Designing a minibinder against muconolactone Delta-isomerase

A site made mostly of loops, with charged side chains beside hydrophobic ones and exposed backbone, poses an awkward chemical problem: a binder must cover the greasy parts while compensating polar groups for the water they lose. Muconolactone Delta-isomerase presented such a surface to an 86-residue helical minibinder.

Target sequence: MLYLVRMDVNLPHDMPAAQADDIKAREKAYAQQLQHEGKWQQLYRVVGEYANYSIFDVGSHDELHTLLSGLPLFPYMKIHVTPLAKHPSSIR

Starting binder: SMTLSEILSENVRTRFLALSSKAKNSEKAREDLKALAAELKRIEAALRAAGGKENGNAAHLADYNVEEVEDFLEELEEEEEEEENN

Backbone model:
């Protein structure tokens, strides 16, 4: 099942830089692992914003929830999910 | 009215899109991108020193945008080195 996911990050304004760096490093490693597993198929930065557009390919809504809620940055995210289906005009 | 983060976001977006579209074929555009990253680092430091919610939020955004500009430049330089190194 394919999902279009928009993630917007809003860190606490007074978060120490060392803490933010640690969370971002763990986030990067987590995201890269899911990309290697084929579950996080596309990840693109929104220019000028602390945000991304992503495509997830996972087995269920419950799996998607588990993966997104496991993100180190999850407590600081606003997440919008749009379920996708195969388009009849698609060649894939 | 726009917040400080929104003003910073729009400024960076406009400048990055204009410069990044020319960077492969323009040394000046690459120099201007490096200058943009350096400016954002100074802006981040000033916002953190000033403190408060609006300034702290904008500092996080400035830091994230430095990474965007620097990552783009690194990818571009790696592509050119690979093309030259046969």
């Amino acid at each position: 099942m394919l999902y279009l996911v928009r993630m917007d990050v809003n860190l606490p304004h007074d978060m120490p830089a060392a803490q933010a760096d640690d969370i971002k490093a763990r986030e990067k490693a987590y995201a890269q692992q899911l990309q290697h597993e084929g579950k996080w198929q596309q990840l693109y930065r929104v220019v000028g914003e602390y945000a991304n557009y992503s495509i997830f390919d996972v087995g269920s809504h419950d799996e998607l929830h588990t993966l997104l809620s496991g993100l180190p940055l999850f407590p600081y995210m606003k997440i919008h999910v749009t379920p996708l289906a195969k388009h009849p005009s698609s060649i894939r | 009215s726009m917040t400080l983060s929104e003003i910073l976001s729009e400024n960076v977006r406009t400048r990055f899109l204009a410069l990044s579209s020319k960077a492969k074929n323009s040394e000046k555009a690459r120099e201007d991108l490096k200058a943009l990253a350096a400016e954002l680092k100074r802006i981040e430091a000033a916002l953190r020193a000033a403190g408060g919610k609006e300034n702290g939020n904008a500092a996080h955004l400035a830091d994230y945008n430095v990474e965007e500009v620097e990552d783009f430049l690194e990818e571009l330089e790696e592509e050119e080195e690979e093309e030259e190194n046969n």

All structures and outcomes here were computed, not measured in a lab. Each candidate was made by mutating the best binder so far, called the reference.

1. D63S removed a helix 3 aspartate that formed a salt bridge with target K24 but lay near the negative target D21. The modeled complex suggested essentially unchanged binding, so the starting design remained the reference. Serine only grazed K24; losing an attraction and a repulsion together may have evened out.

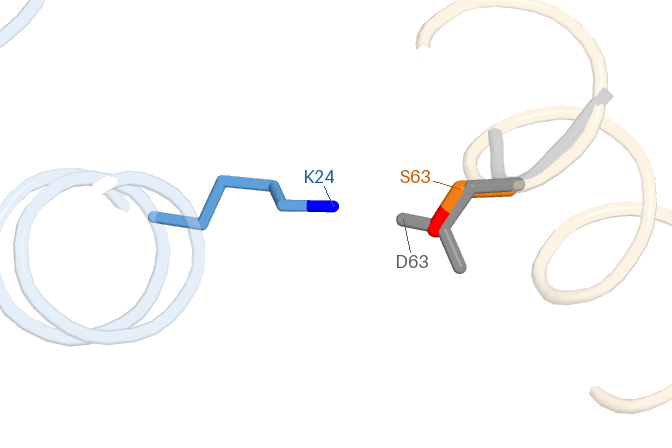
D63S beside target K24, with the old side chain gray, the new one orange and the target blue. These views use one predicted model apiece and draw its polar contacts as dashes; a bond that most other predictions lack is treated as absent in the text.

2. L17V shortened a helix 1 leucine resting against target V47. The result was predicted to bind about as tightly as the reference and was not kept. Valine hardly reached V47, but binder R13 gained a salt bridge to target E49, perhaps compensating.

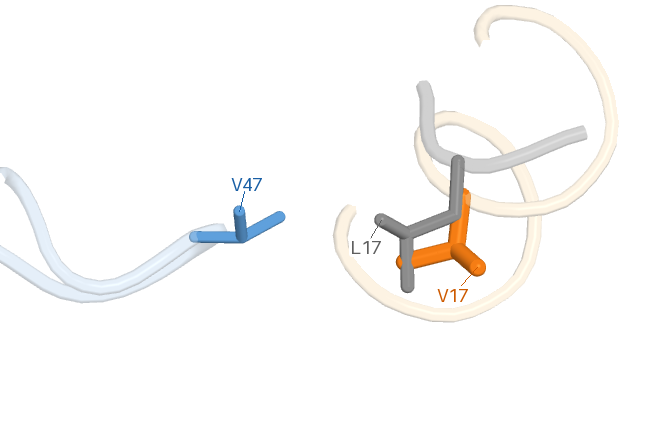
L17V beside target V47.

3. K53A and N65L changed helix 3 residues touching target H13 and G48, respectively. In silico, the pair looked like a wash, and the reference stood. Both replacements kept the same partners, suggesting that these contacts did not require polar side chains.

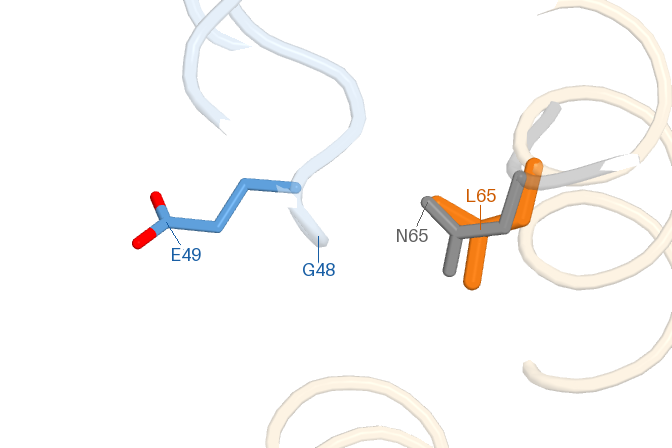
N65L with target G48 and E49.

4. E68M replaced a helix 3 glutamate that lay against target R45 and V47 and hydrogen-bonded to the target's G48 backbone. This variant was predicted to engage the target more strongly and became the reference. Methionine lost the hydrogen bond but kept the packing. A flexible, uncharged side chain probably covered V47 at a lower cost in shed water.

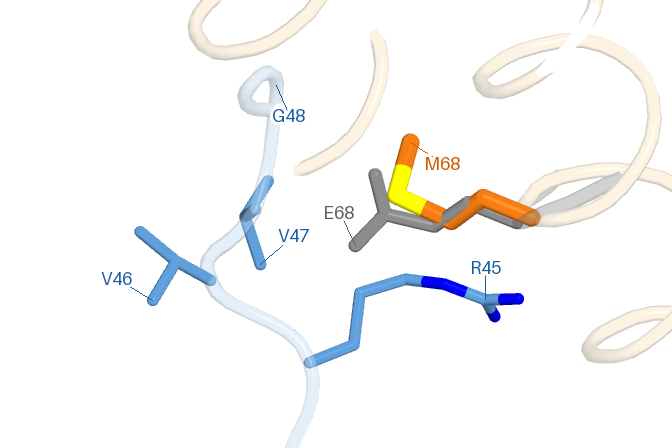
E68M with target R45, V46, V47 and G48.

5. N65F and M68D altered the binder's contact with target G48 and its cover over target R45 and V47. Modeling suggested much looser binding, and both were dropped. F65 still met G48, while D68 formed a salt bridge with R45 but left V47. Binder Y64 lost its hold on R45, as did binder L61 on target E49. Either mutation could have unsettled these neighbors.

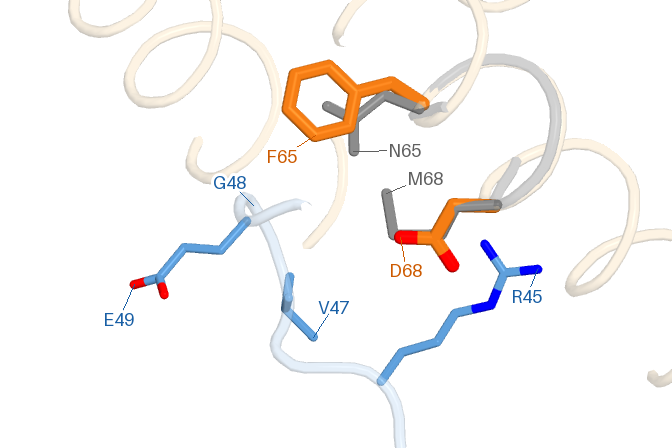
M68D and N65F with target R45, V47, G48 and E49.

6. K53E and N65L revisited the residues touching target H13 and G48. The resulting binder was predicted to be tighter and became the reference. Both contacts persisted, and binder F16 settled against target V47. Glutamate may suit the histidine, but this candidate differed from candidate 3 at both 53 and 68, so no single mutation earned the credit.

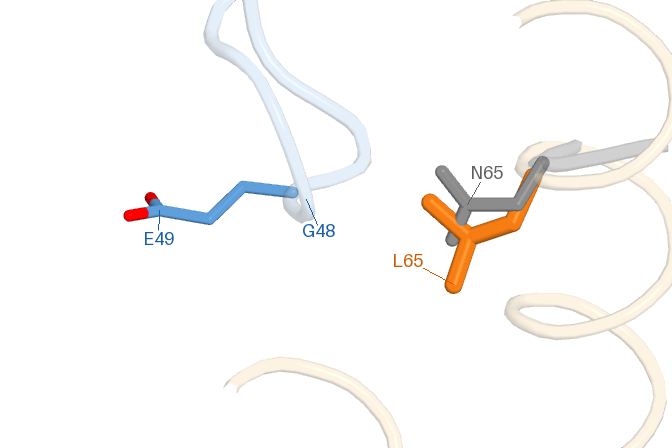
N65L beside target G48 and E49.

7. N57D added a charge where helix 3 only brushed target L11 and H13. Computationally it made little difference and was not kept. Aspartate stayed just as peripheral, which probably explained the indifference.

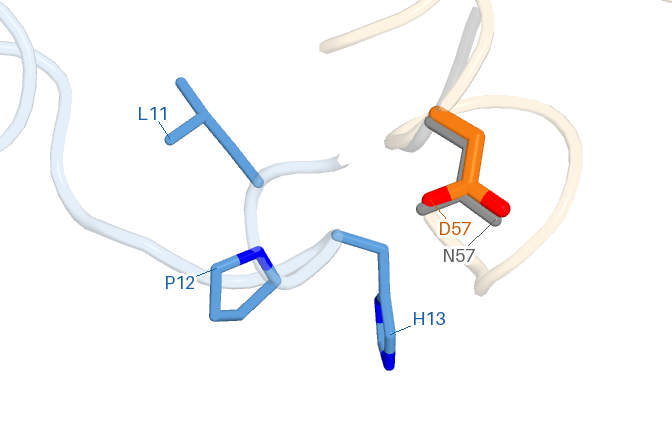
N57D with target L11, P12 and H13.

8. E67D shortened a glutamate paired with target K24, while M68D replaced the methionine on target R45 and V47. The variant was predicted to engage far less strongly, leaving the reference in place. D67 kept its salt bridge and D68 made one with R45, but D68 missed V47 and binder Y64 stopped packing against R45. As in candidate 5, charge pairing seemed a poor substitute for packing.

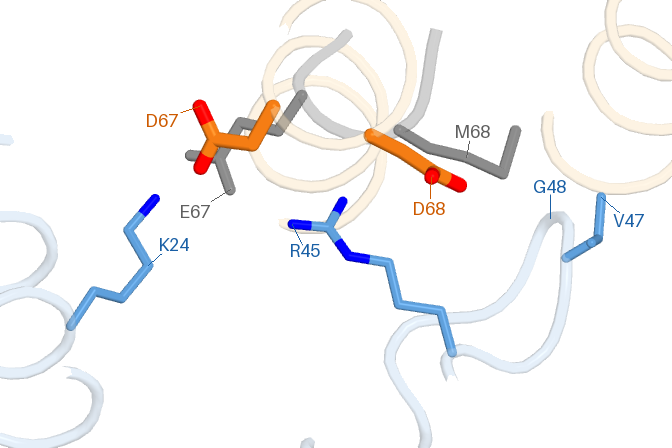
M68D and E67D with target K24, R45, V47 and G48.

9. R13P, E53N, Y64V and M68D came together. On the target, the original arginine touched V47, the glutamate H13, the tyrosine R45, E49 and Y50, and the methionine R45 and V47. The model suggested greatly loosened binding, and none was retained. P13 met target G48 and N53 hydrogen-bonded to H13, but V64 kept only Y50 and D68 only R45. Binder F16, L65 and D71 also lost contacts. Smaller side chains and a proline within helix 1 were plausible causes.

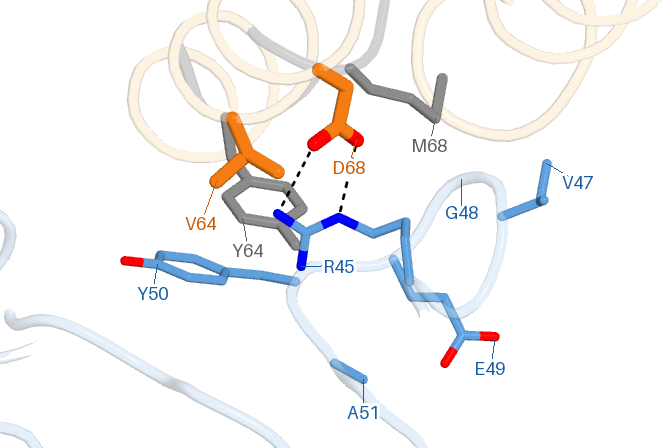
Y64V and M68D with target R45 and V47 through A51.

10. G56H added a side chain where helix 3 skimmed target H13. The result was a far looser predicted binder and was discarded. H56 lay against H13 and hydrogen-bonded to its backbone, so the contacts did not explain the loss. Crowding was one possibility.

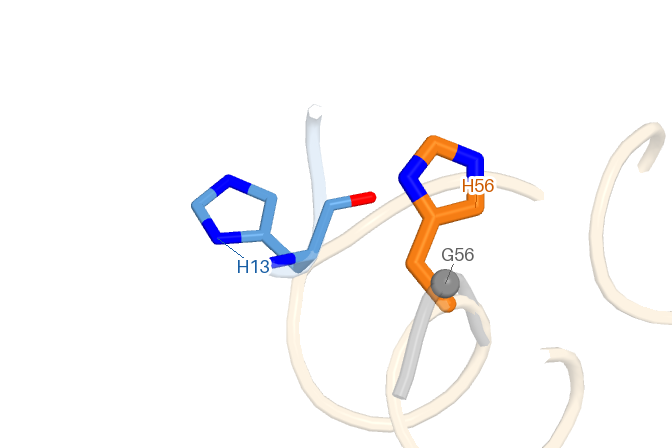
G56H beside target H13.

11. S5K lengthened a helix 1 serine that had no consistent target contact. In silico it looked like an upgrade, and it joined the reference. Lysine hydrogen-bonded to target N10, probably because it could span a gap that serine could not.

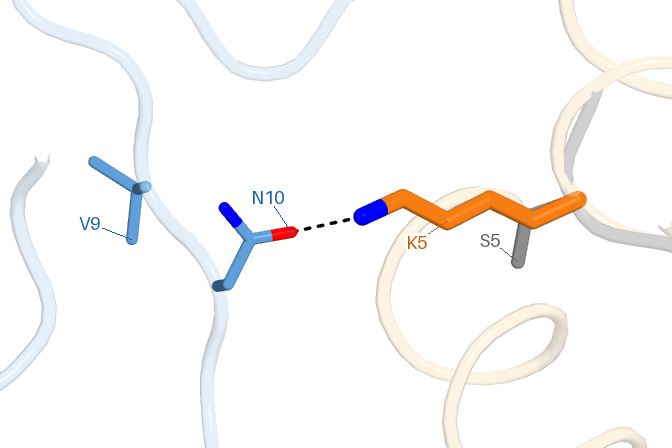
S5K with target V9 and N10.

12. R48Y changed a helix 2 arginine grazing target M15 and A17, and Y64R replaced the tyrosine nestled among target R45, E49 and Y50. Predicted engagement fell sharply, and the reference stood. Y48 found no stable partner. R64 touched target K24 and Y50 but brought positive charge near K24 and R45, while binder D71 lost its bridge to R45. Repulsion likely contributed, though the mutations were not separated.

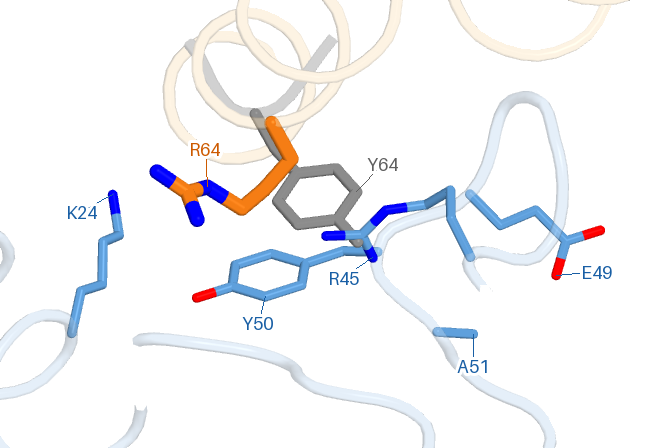
Y64R with target K24, R45, E49, Y50 and A51.

13. D63S again removed the aspartate near target D21 and K24, now from the updated reference. The modeled complex suggested little change in binding, so aspartate stayed. Serine scarcely reached K24, consistent with attraction and repulsion canceling.

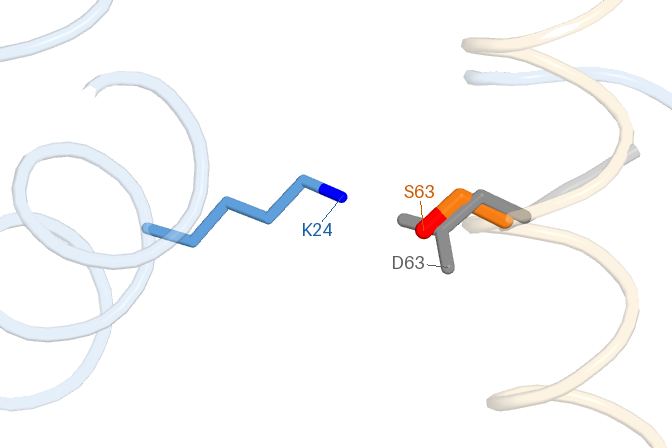
D63S beside target K24.

14. L17W put a bulky ring in place of the leucine against target V47. The resulting binder was predicted to be looser and was set aside. Tryptophan made no lasting target contact. Since valine had been tolerated with little contact, the ring may simply have fitted poorly.

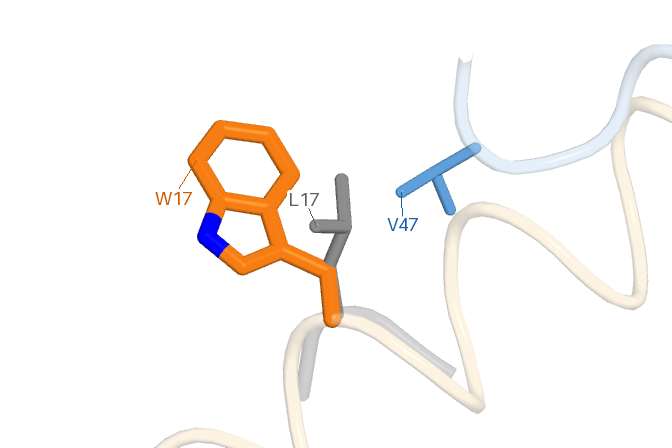
L17W beside target V47.

15. K5R and L65I swapped the residues contacting target N10 and G48 for close relatives. In silico, this looked like a large downgrade, and neither was kept. Both contacts survived, although binder L17 came away from target V47. Isoleucine's branching near the backbone might have disturbed helix packing, but the contacts did not explain so large a loss or identify the responsible mutation.

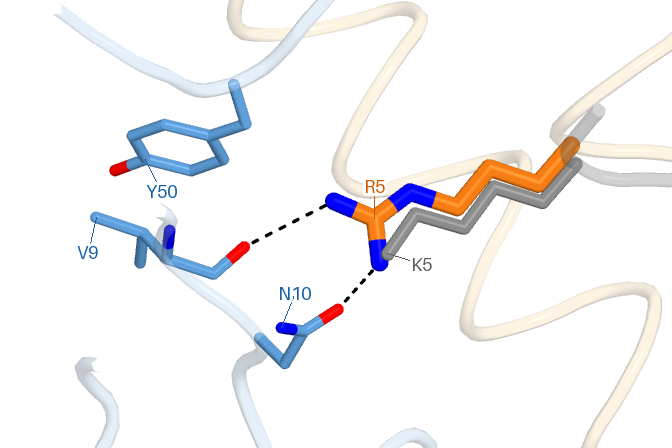
K5R with target V9, N10 and Y50.

16. I7R, N57D, H60N and E67D were combined. Binder I7 had no regular target partner, N57 brushed target L11 and H13, H60 touched L11 and hydrogen-bonded to the target's P12 backbone, and E67 paired with target K24. The variant was predicted to engage more strongly and became the reference. N60 hydrogen-bonded to the backbone of both L11 and P12. R7 and D57 stayed peripheral, D67 left K24 to graze target R45, and binder D63 no longer sat close to target D21. Backbone recognition and reduced repulsion may have helped, but neither was isolated.

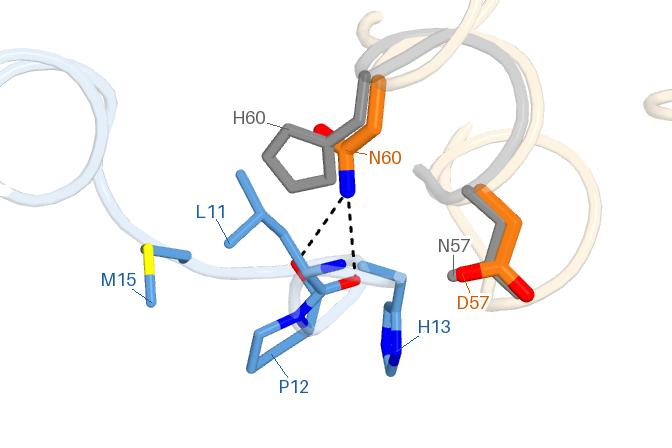
H60N and N57D with target L11, P12, H13 and M15.

Candidate 16 was the best overall, with a confidently modeled interface and much better predicted binding than the start. It carried S5K, I7R, K53E, N57D, H60N, N65L, E67D and E68M.

Final binder: SMTLKERLSENVRTRFLALSSKAKNSEKAREDLKALAAELKRIEAALRAAGGEENGDAANLADYLVDMVEDFLEELEEEEEEEENN

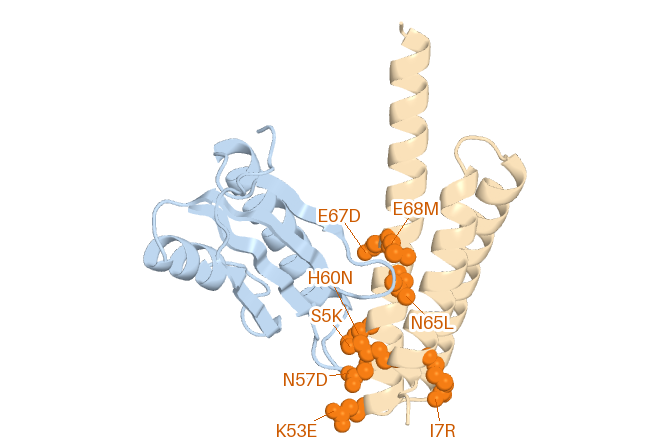
The final complex, with the target pale blue, the binder pale orange and side chains that differ from the start as orange spheres.

The predictions favored a binder that covered target V47 and G48 with R13, F16, L17, L65 and M68, and held target R45 with aromatic Y64 and acidic D71. The clearest individual gains came from hydrophobic methionine at binder position 68 and a lysine at 5 long enough to reach target N10. Around that center, the favored design used small polar S9 and N60 to bond with target backbone, E53 to meet target H13, and a replaceable D63 to pair with target K24.

The predictions argued against histidine at binder position 56 and tryptophan at 17. With less certainty, because the mutations came in groups, they also disfavored aspartate at 68, valine or arginine at 64, proline at 13, and K5R together with L65I. Above all, they favored preserving the packing around target R45 and V47 over trading it for another salt bridge.